# Shaping a nanobody against an ANTAR domain protein

The target, an ANTAR domain-containing protein from Aneurinibacillus danicus: MDMTKEIHQLKIRLKERKVIDKAKEILAELKNISLAEAYQMLRLKAMSDRQSIETVSRSIVTAYDLIQIEKGKSKNHS

The starting binder, a 125-residue nanobody: QVQLQESGGGLVQAGGSLRLSCAASGRTSSLWGMGWFRQAPGKEREFVAAIHLFLDRTKYVDSVKGRFTISRDNSKNTVYLEMNSLKPEDTAVYYCGASKAPNALRLSVSNIDYWGQGTQVTVSS

A model of the two together, with the target as the first chain:
Amino acid sequence: MDMTKEIHQLKIRLKERKVIDKAKEILAELKNISLAEAYQMLRLKAMSDRQSIETVSRSIVTAYDLIQIEKGKSKNHS
Amino acid sequence: QVQLQESGGGLVQAGGSLRLSCAASGRTSSLWGMGWFRQAPGKEREFVAAIHLFLDRTKYVDSVKGRFTISRDNSKNTVYLEMNSLKPEDTAVYYCGASKAPNALRLSVSNIDYWGQGTQVTVSS
């Protein structure tokens, strides 16, 4: 078995998990809901759009970052 | 695929208030954002307000900030525009628009996928 291919696959899954976790945190904070409820929102949107949870999550993170850039007249998000 | 129905327009005196509603039906789960646009006679349709349906963040054109509030009902596919301190220059046909684009706070006429039929708002001096 090729250990290099296994490590690559694990890195891909970790990267996907990181973006999903960030999207959950964003939604939970902004909507004042649990992480479980935030994940449910992502899952339902992914099913509706016929896209992966990662793709939906990346869209959320990208939109959130654009909002922060427009507020970038301050040094920190607050 | 998505149908938008505006309501709540009418005639009001300057300084008055109106609340517009936009009910969405059909494949509404495909939407990322909804917003309000307006078109005065002889002018182009212009952006008024937007709400991102996932982030619940809002954006307004400068001329309505502090007077207008966009909101939505979480249990319904309905978006509202609360209009206070109305001025004669707010007179227009108000259109509800909906977008499938994930960057829904940057709504413009060119990135709206679905339009309502419009509702007239007239503000008398």
């Amino acid at each position: 078995m090729d250990m290099t291919k296994e490590i690559h696959q694990l890195k891909i899954r970790l990267k996907e998990r990181k973006v999903i976790d960030k999207a959950k945190e964003i939604l939970a904070e902004l909507k004042n809901i649990s992480l479980a409820e935030a994940y449910q929102m992502l899952r339902l949107k992914a099913m509706s759009d016929r896209q992966s949870i990662e793709t939906v999550s990346r869209s959320i993170v990208t939109a959130y970052d654009l909002i922060q850039i427009e507020k970038g007249k301050s040094k920190n998000h607050s | 695929q998505v149908q938008l129905q505006e309501s709540g327009g009418g005639l009001v005196q300057a300084g008055g208030s109106l609340r517009l509603s936009c009910a969405a039906s059909g494949r509404t789960s495909s939407l990322w954002g909804m917003g309000w646009f307006r078109q005065a006679p002889g002018k182009e349709r212009e952006f008024v307000a937007a709400i991102h349906l996932f982030l619940d963040r809002t954006k307004y054109v400068d001329s309505v900030k502090g007077r207008f509030t966009i909101s939505r009902d979480n249990s319904k596919n309905t978006v509202y525009l609360e209009m206070n301190s109305l001025k004669p220059e707010d007179t227009a046909v108000y259109y509800c628009g909906a977008s499938k684009a994930p960057n829904a706070l940057r709504l413009s006429v060119s990135n709206i996928d679905y339009w309502g039929q419009g509702t007239q708002v007239t503000v008398s001096s």

The site is helical. Its hydrophobic residues, including the target's Leu27, Leu30, Met41, Ile60, Ala63 and Ile67, are accompanied by polar Ser48 and Ser59 and charged Lys31, Lys45, Glu70 and Lys71. All three of the nanobody's binding loops, CDR1, CDR2 and CDR3, reach it. Residues are numbered sequentially along each chain, not by an antibody scheme.

All structures and effects here come from computation and interface scoring, with no experiment behind them. Each trial mutates the binder in the best design so far and is compared with that design.

## CDR2, CDR3 and the target's helices

What happens when Phe54 to Tyr, Leu55 to Ser and Leu105 to Phe are made together? The variant is far inferior by the score and has no reliable docked structure. In CDR2, Phe54 lay against the target's Leu27, Met41, Lys45 and Ile60, and Leu55 against Leu30 and Ala63. In CDR3, Leu105 covered the target's Ile67. Serine gives up hydrophobic surface and phenylalanine needs more room, but no single mutation can be blamed.

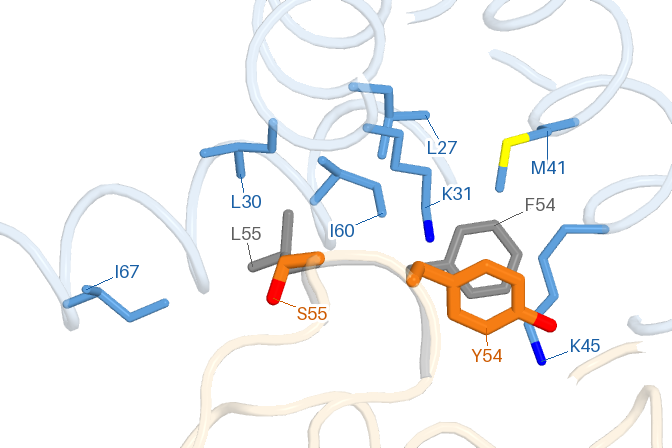
Phe54 to Tyr and Leu55 to Ser, overlaid on the earlier pose near the target's Leu27, Leu30 and Met41, with old side chains gray, new ones orange and target residues blue. Throughout, dashed lines are the polar contacts of just the one model drawn; only those that persist from model to model count as bonds in the text.

How does Pro102 to Asn fare in CDR3? It is superior by the score and is carried forward. Proline only rested against the target's Ser59, whereas asparagine hydrogen-bonds to both its side chain and its backbone, which probably explains the gain. Elsewhere, the binder's Arg57 gains a hydrogen bond to the target's Gln68, and the binder's Trp32 loses contact with Ser59.

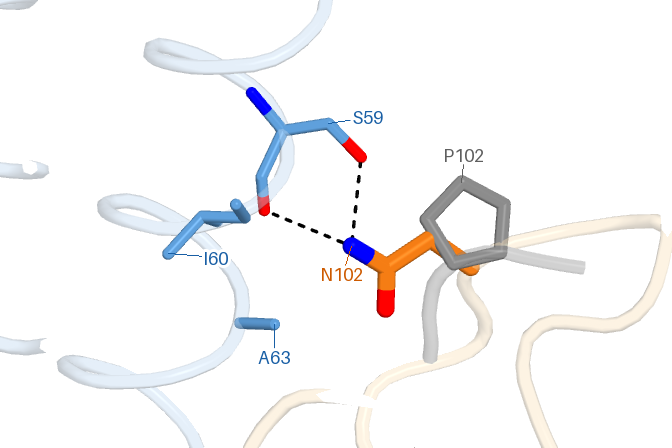
Pro102 to Asn beside the target's Ser59, Ile60 and Ala63.

What does Leu55 to Lys do alone? By the score it is far inferior, and no dependable pose emerges. Leucine sat among the target's Leu30, Ala63 and Tyr64, a largely nonpolar patch that seems ill suited to a charged amine.

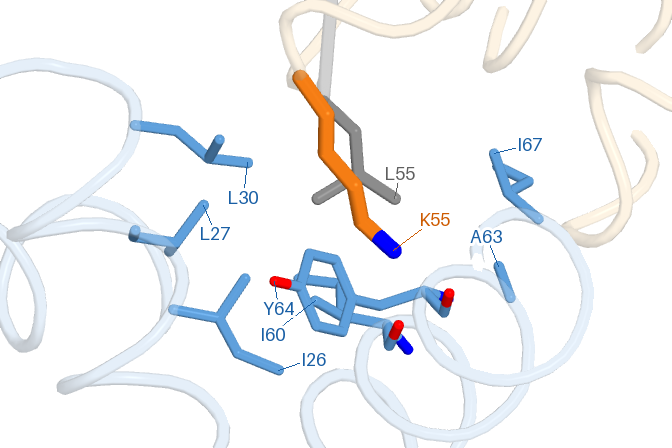
Leu55 to Lys, overlaid on the earlier pose near the target's Leu30, Ala63 and Tyr64.

## CDR1 and CDR3 at the polar contacts

What follows from Ser30 to Trp in CDR1? This design is superior by the score and becomes the best so far. Serine only grazed the target's Lys45 and Asp49, while Trp30 makes a backbone hydrogen bond with Lys45. A backbone bond does not itself need an indole ring, so tryptophan may help by settling the loop. The binder's Phe54 also loses contact with the target's Ile60.

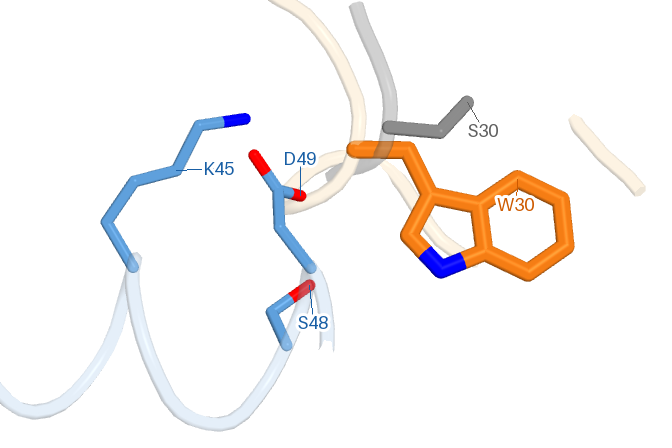
Ser30 to Trp beside the target's Lys45, Ser48 and Asp49.

How does Asn102 to Gln compare? It is far inferior by the score, with no trustworthy placement on the target. Glutamine offers the same amide one carbon farther out, which suggests that the two hydrogen bonds to the target's Ser59 depend on asparagine's exact reach.

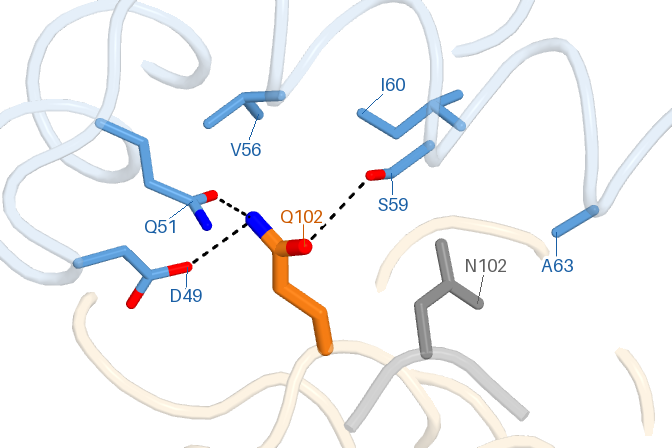
Asn102 to Gln near the target's Val56, Ser59 and Ile60.

What comes of combining Ser29 to Gln, Ala104 to Thr and Arg106 to Tyr? The score rates the trio far inferior, and its docking is uncertain. Ser29 in CDR1 hydrogen-bonded to the target's Ser48 and, through backbone, to Lys45. In CDR3, Ala104 nestled against the target's Ala63 and Leu66, and Arg106 formed a salt bridge with Glu70. Two small residues grow and a charge disappears, and any of these could matter.

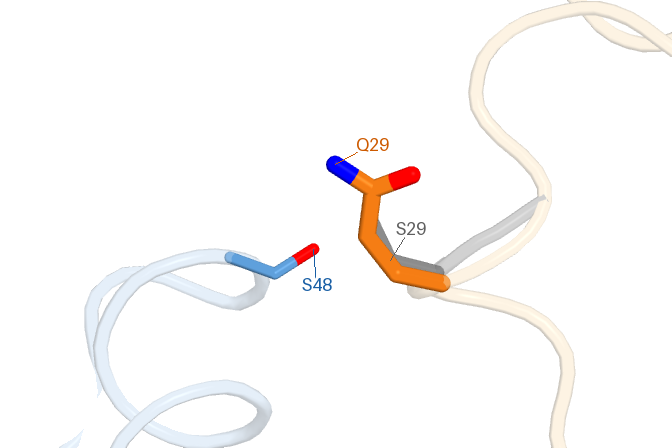
Ser29 to Gln, overlaid on the earlier pose beside the target's Ser48.

## Around the hydrophobic patch

And Phe54 to His with Asp56 to Lys and Ala104 to Glu? The result is far inferior by the score and lacks a credible pose. Phe54 touched the target's Met41 and Lys45, and Asp56 in CDR2 paired with Lys31. The mutations bring a more polar ring, a positive charge facing Lys31 and an acid beside the target's Ala63 and Leu66. Each is a plausible liability, but this trial cannot separate them.

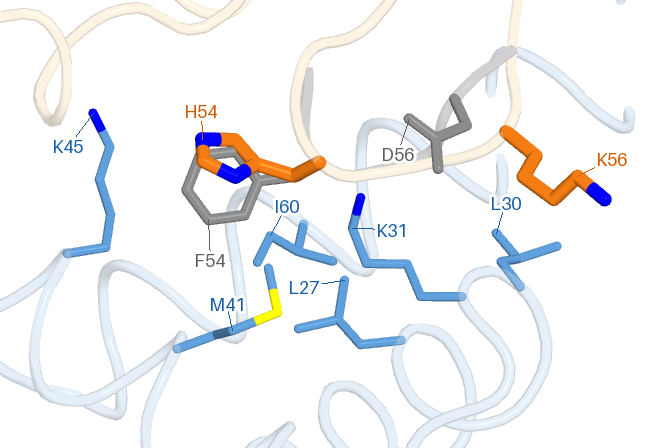
Phe54 to His and Asp56 to Lys, overlaid on the earlier pose near the target's Lys31, Met41 and Lys45.

What is the effect of Ser29 to Arg? It is inferior by the score. The backbone hydrogen bond with the target's Lys45 survives, but the bond to Ser48 is gone. A short hydroxyl side chain apparently meets Ser48 better than a long one can.

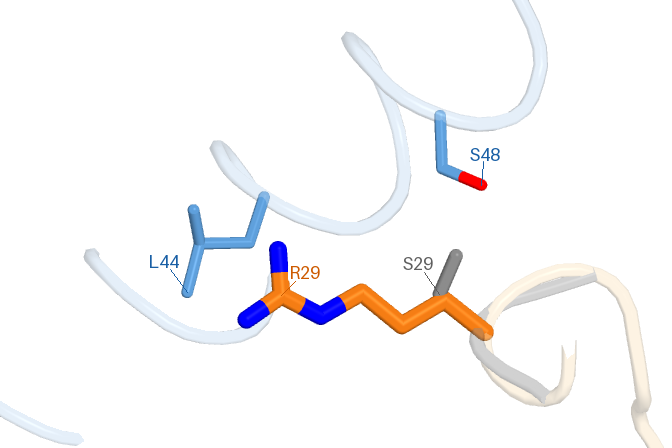
Ser29 to Arg beside the target's Leu44 and Ser48.

Where does Arg57 to Ser in CDR2 land? It is about level by the score, so arginine stays in the best design so far. Serine keeps the contact with the target's Ile67, gives up the hydrogen bond to Gln68 and removes a positive charge near Lys71. The lost bond and the relieved repulsion may roughly cancel.

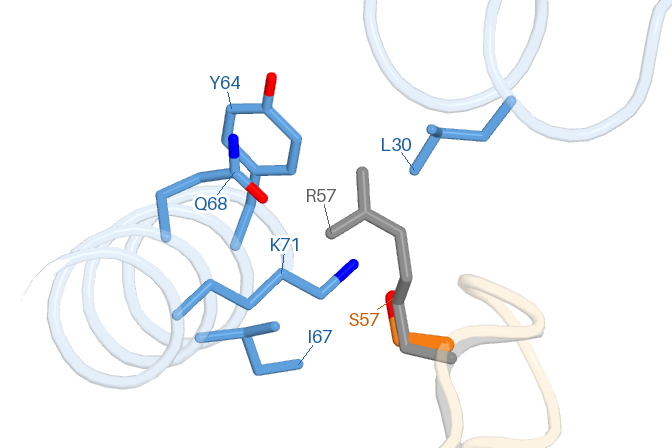
Arg57 to Ser near the target's Ile67, Gln68 and Lys71.

What about Asp56 to Gln? By the score this is far inferior, and the model finds no convincing complex. A neutral amide cannot reproduce the salt bridge with the target's Lys31. The acid may be especially useful because the binder's framework Arg72 puts another positive charge near that lysine.

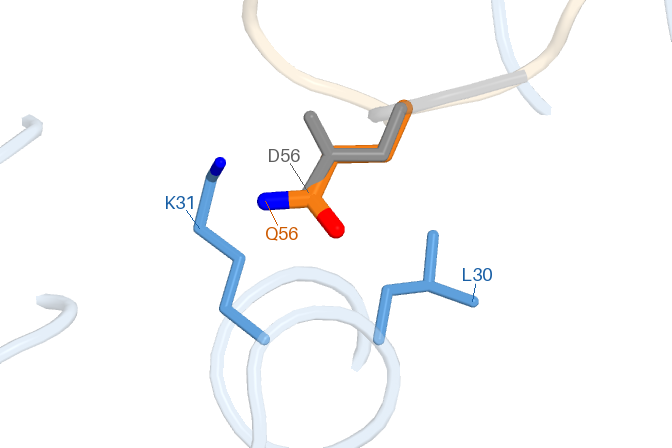
Asp56 to Gln, overlaid on the earlier pose near the target's Leu30 and Lys31.

How do Leu55 to Phe, Ala104 to Val and Arg106 to Lys fare together? They are far inferior by the score, leaving the pose in doubt. Each keeps its chemical class but changes shape. Bulkier groups could crowd the surface around the target's Ala63, and lysine may meet Glu70 less well than arginine, though neither idea is tested alone.

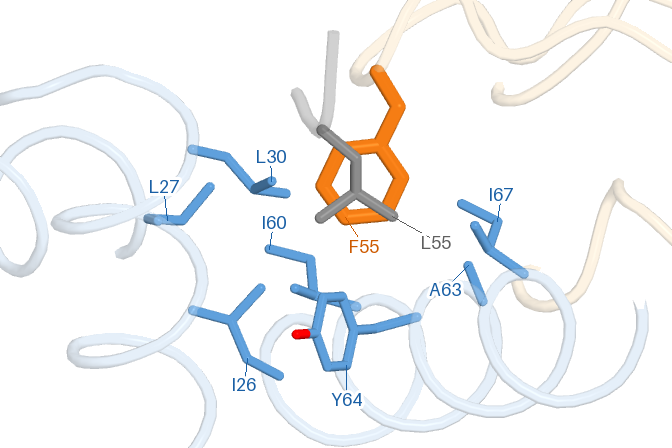
Leu55 to Phe among the target's Leu30, Ala63 and Tyr64.

## CDR2 and its neighbors

What does His52 to Asn do in CDR2? It proves far inferior by the score. Histidine only brushed the target's Ala63, and asparagine makes no lasting contact. Other binder residues rearrange: Trp32 gains a hydrogen bond to the target's Asp49 and a contact with Val56, Ala104 trades Leu66 for Ile67, and Arg57 loses its bond to Gln68. These shifts do not explain so large a drop, but histidine may support the surrounding loops.

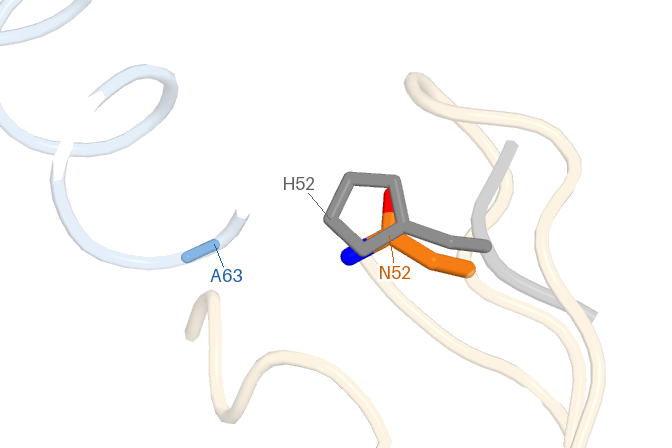
His52 to Asn near the target's Ala63.

What happens with Phe54 to Ser? The variant is far inferior by the score and cannot be docked with confidence. The ring lay against the target's Met41 and Lys45, whose long side chains offer nonpolar surface. Serine is probably too small and polar to cover it.

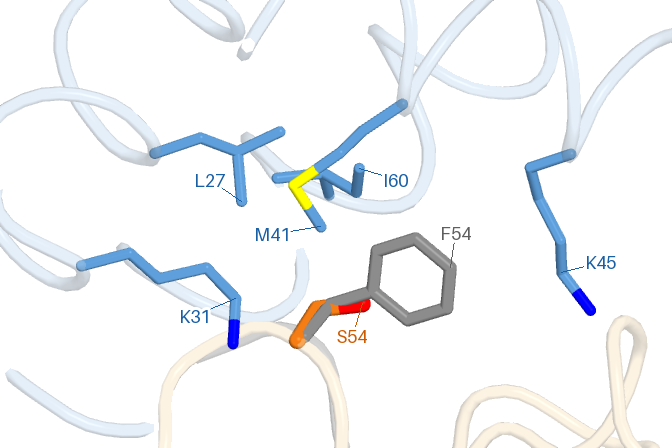
Phe54 to Ser, overlaid on the earlier pose near the target's Met41, Lys45 and Ile60.

How does the set of Phe54 to Leu, Asp56 to Ser and Leu105 to Arg compare? The score places it far inferior, with an unresolved binding mode. It removes the ring beside the target's Met41, drops the acid that paired with Lys31 and puts a charge by Ile67. The loss of the acid could be enough, judging by Asp56 to Gln, so this says little about leucine at 54.

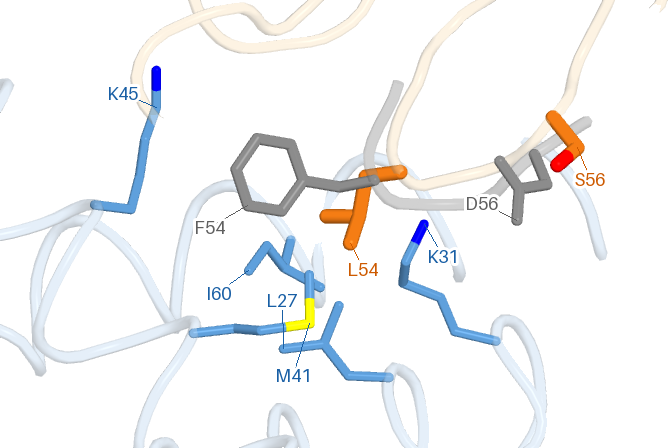
Phe54 to Leu and Asp56 to Ser near the target's Lys31, Met41 and Lys45.

What results from Phe54 to Tyr, Arg57 to Ser and Asn103 to Tyr? The combination is superior by the score, and all three are carried forward. Tyr54 keeps the ring against the target's Met41 and Lys45. Ser57 still touches Ile67, without the bond to Gln68 or the like charge near Lys71. Position 103 in CDR3 has no persistent target contact before or after, while the binder's Ala104 shifts from Leu66 to Ile67. Since Arg57 to Ser was neutral alone, the gain probably involves one or both tyrosines, but the contacts do not show how.

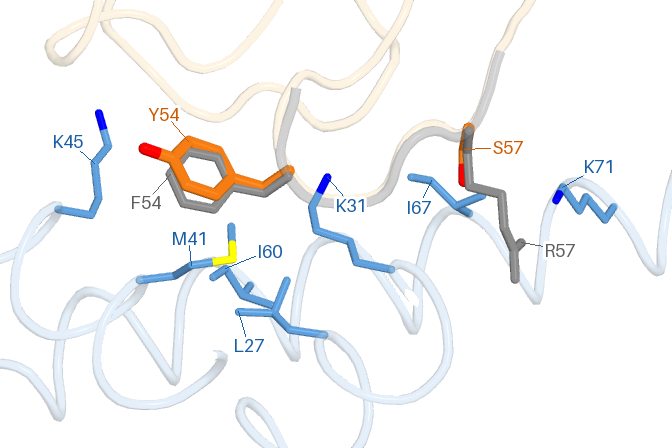
Phe54 to Tyr and Arg57 to Ser near the target's Met41, Lys45, Ile67 and Lys71.

What is the outcome of His52 to Met? It is far inferior by the score. Methionine makes fuller contact with the target's Ala63, the binder's Trp32 reaches Val56, and the binder's Lys59 forms a salt bridge with Glu70. These added contacts cannot account for the loss. As with asparagine, the result suggests a shaping role for histidine.

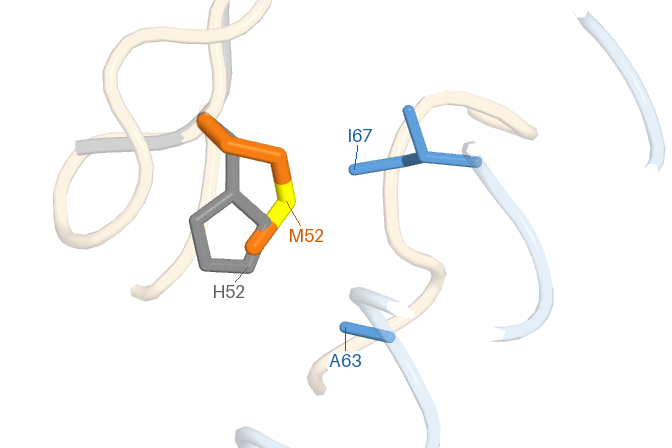
His52 to Met near the target's Ala63 and Ile67.

And Trp30 to Tyr with Leu55 to Phe and Ser57 to Tyr? By the score they are far inferior, and no reliable pose is found. Trp30 made the backbone bond with the target's Lys45, Leu55 fitted among Leu30, Ala63 and Tyr64, and Ser57 touched Ile67. Two new rings may overfill the CDR2 interface. Leu55 to Phe has failed in both combinations, which makes it a suspect without isolating it.

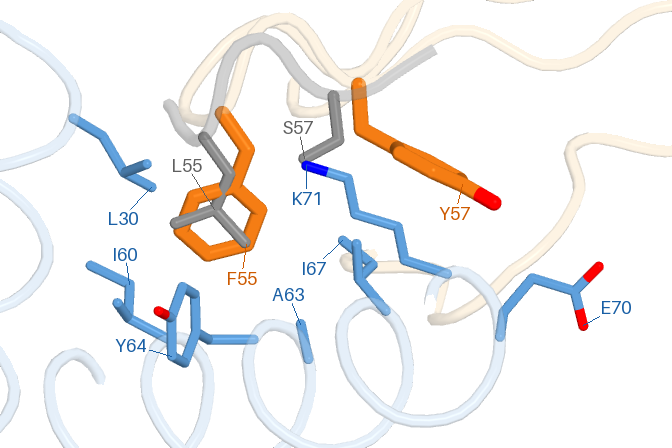
Leu55 to Phe and Ser57 to Tyr near the target's Leu30, Tyr64 and Ile67.

## What this target wants

The best design overall carries Ser30 to Trp, Phe54 to Tyr, Arg57 to Ser, Pro102 to Asn and Asn103 to Tyr. It is far superior to the start by the score, and its interface is predicted with confidence.

Its sequence: QVQLQESGGGLVQAGGSLRLSCAASGRTSWLWGMGWFRQAPGKEREFVAAIHLYLDSTKYVDSVKGRFTISRDNSKNTVYLEMNSLKPEDTAVYYCGASKANYALRLSVSNIDYWGQGTQVTVSS

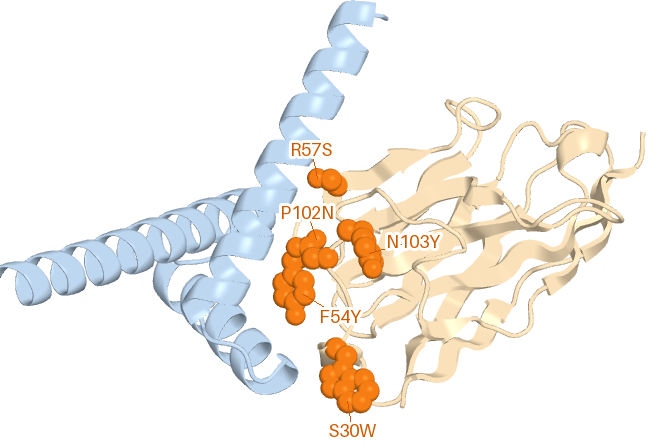
The final complex, with the target pale blue, the binder pale orange and side chains that differ from the start as orange spheres.

The predictions favor a closely fitted hydrophobic center. The binder needs a large aromatic ring, Phe or Tyr, at 54 against the target's Met41 and Lys45, and leucine at 55 among Leu30, Ala63 and Tyr64. The binder's Trp32, Ala104 and Leu105 complete this surface over the target's Ile60, Ala63 and Ile67, though none was mutated alone.

Around that center, the predictions favor polar groups of the right length and charge: Ser29 for the target's Ser48, Asn102 for Ser59 and Asp56 for Lys31. The binder's Arg106 pairs with Glu70, but was only varied alongside other positions. Tryptophan is preferred to serine at 30, while position 57 accepts arginine or serine.

The predictions argue against lengthening the binder's side chains at 29 or 102, shrinking the ring at 54 to serine, putting a positive charge at 55 or neutralizing 56. They also favor keeping His52, which has little contact with the target yet tolerates neither replacement tried.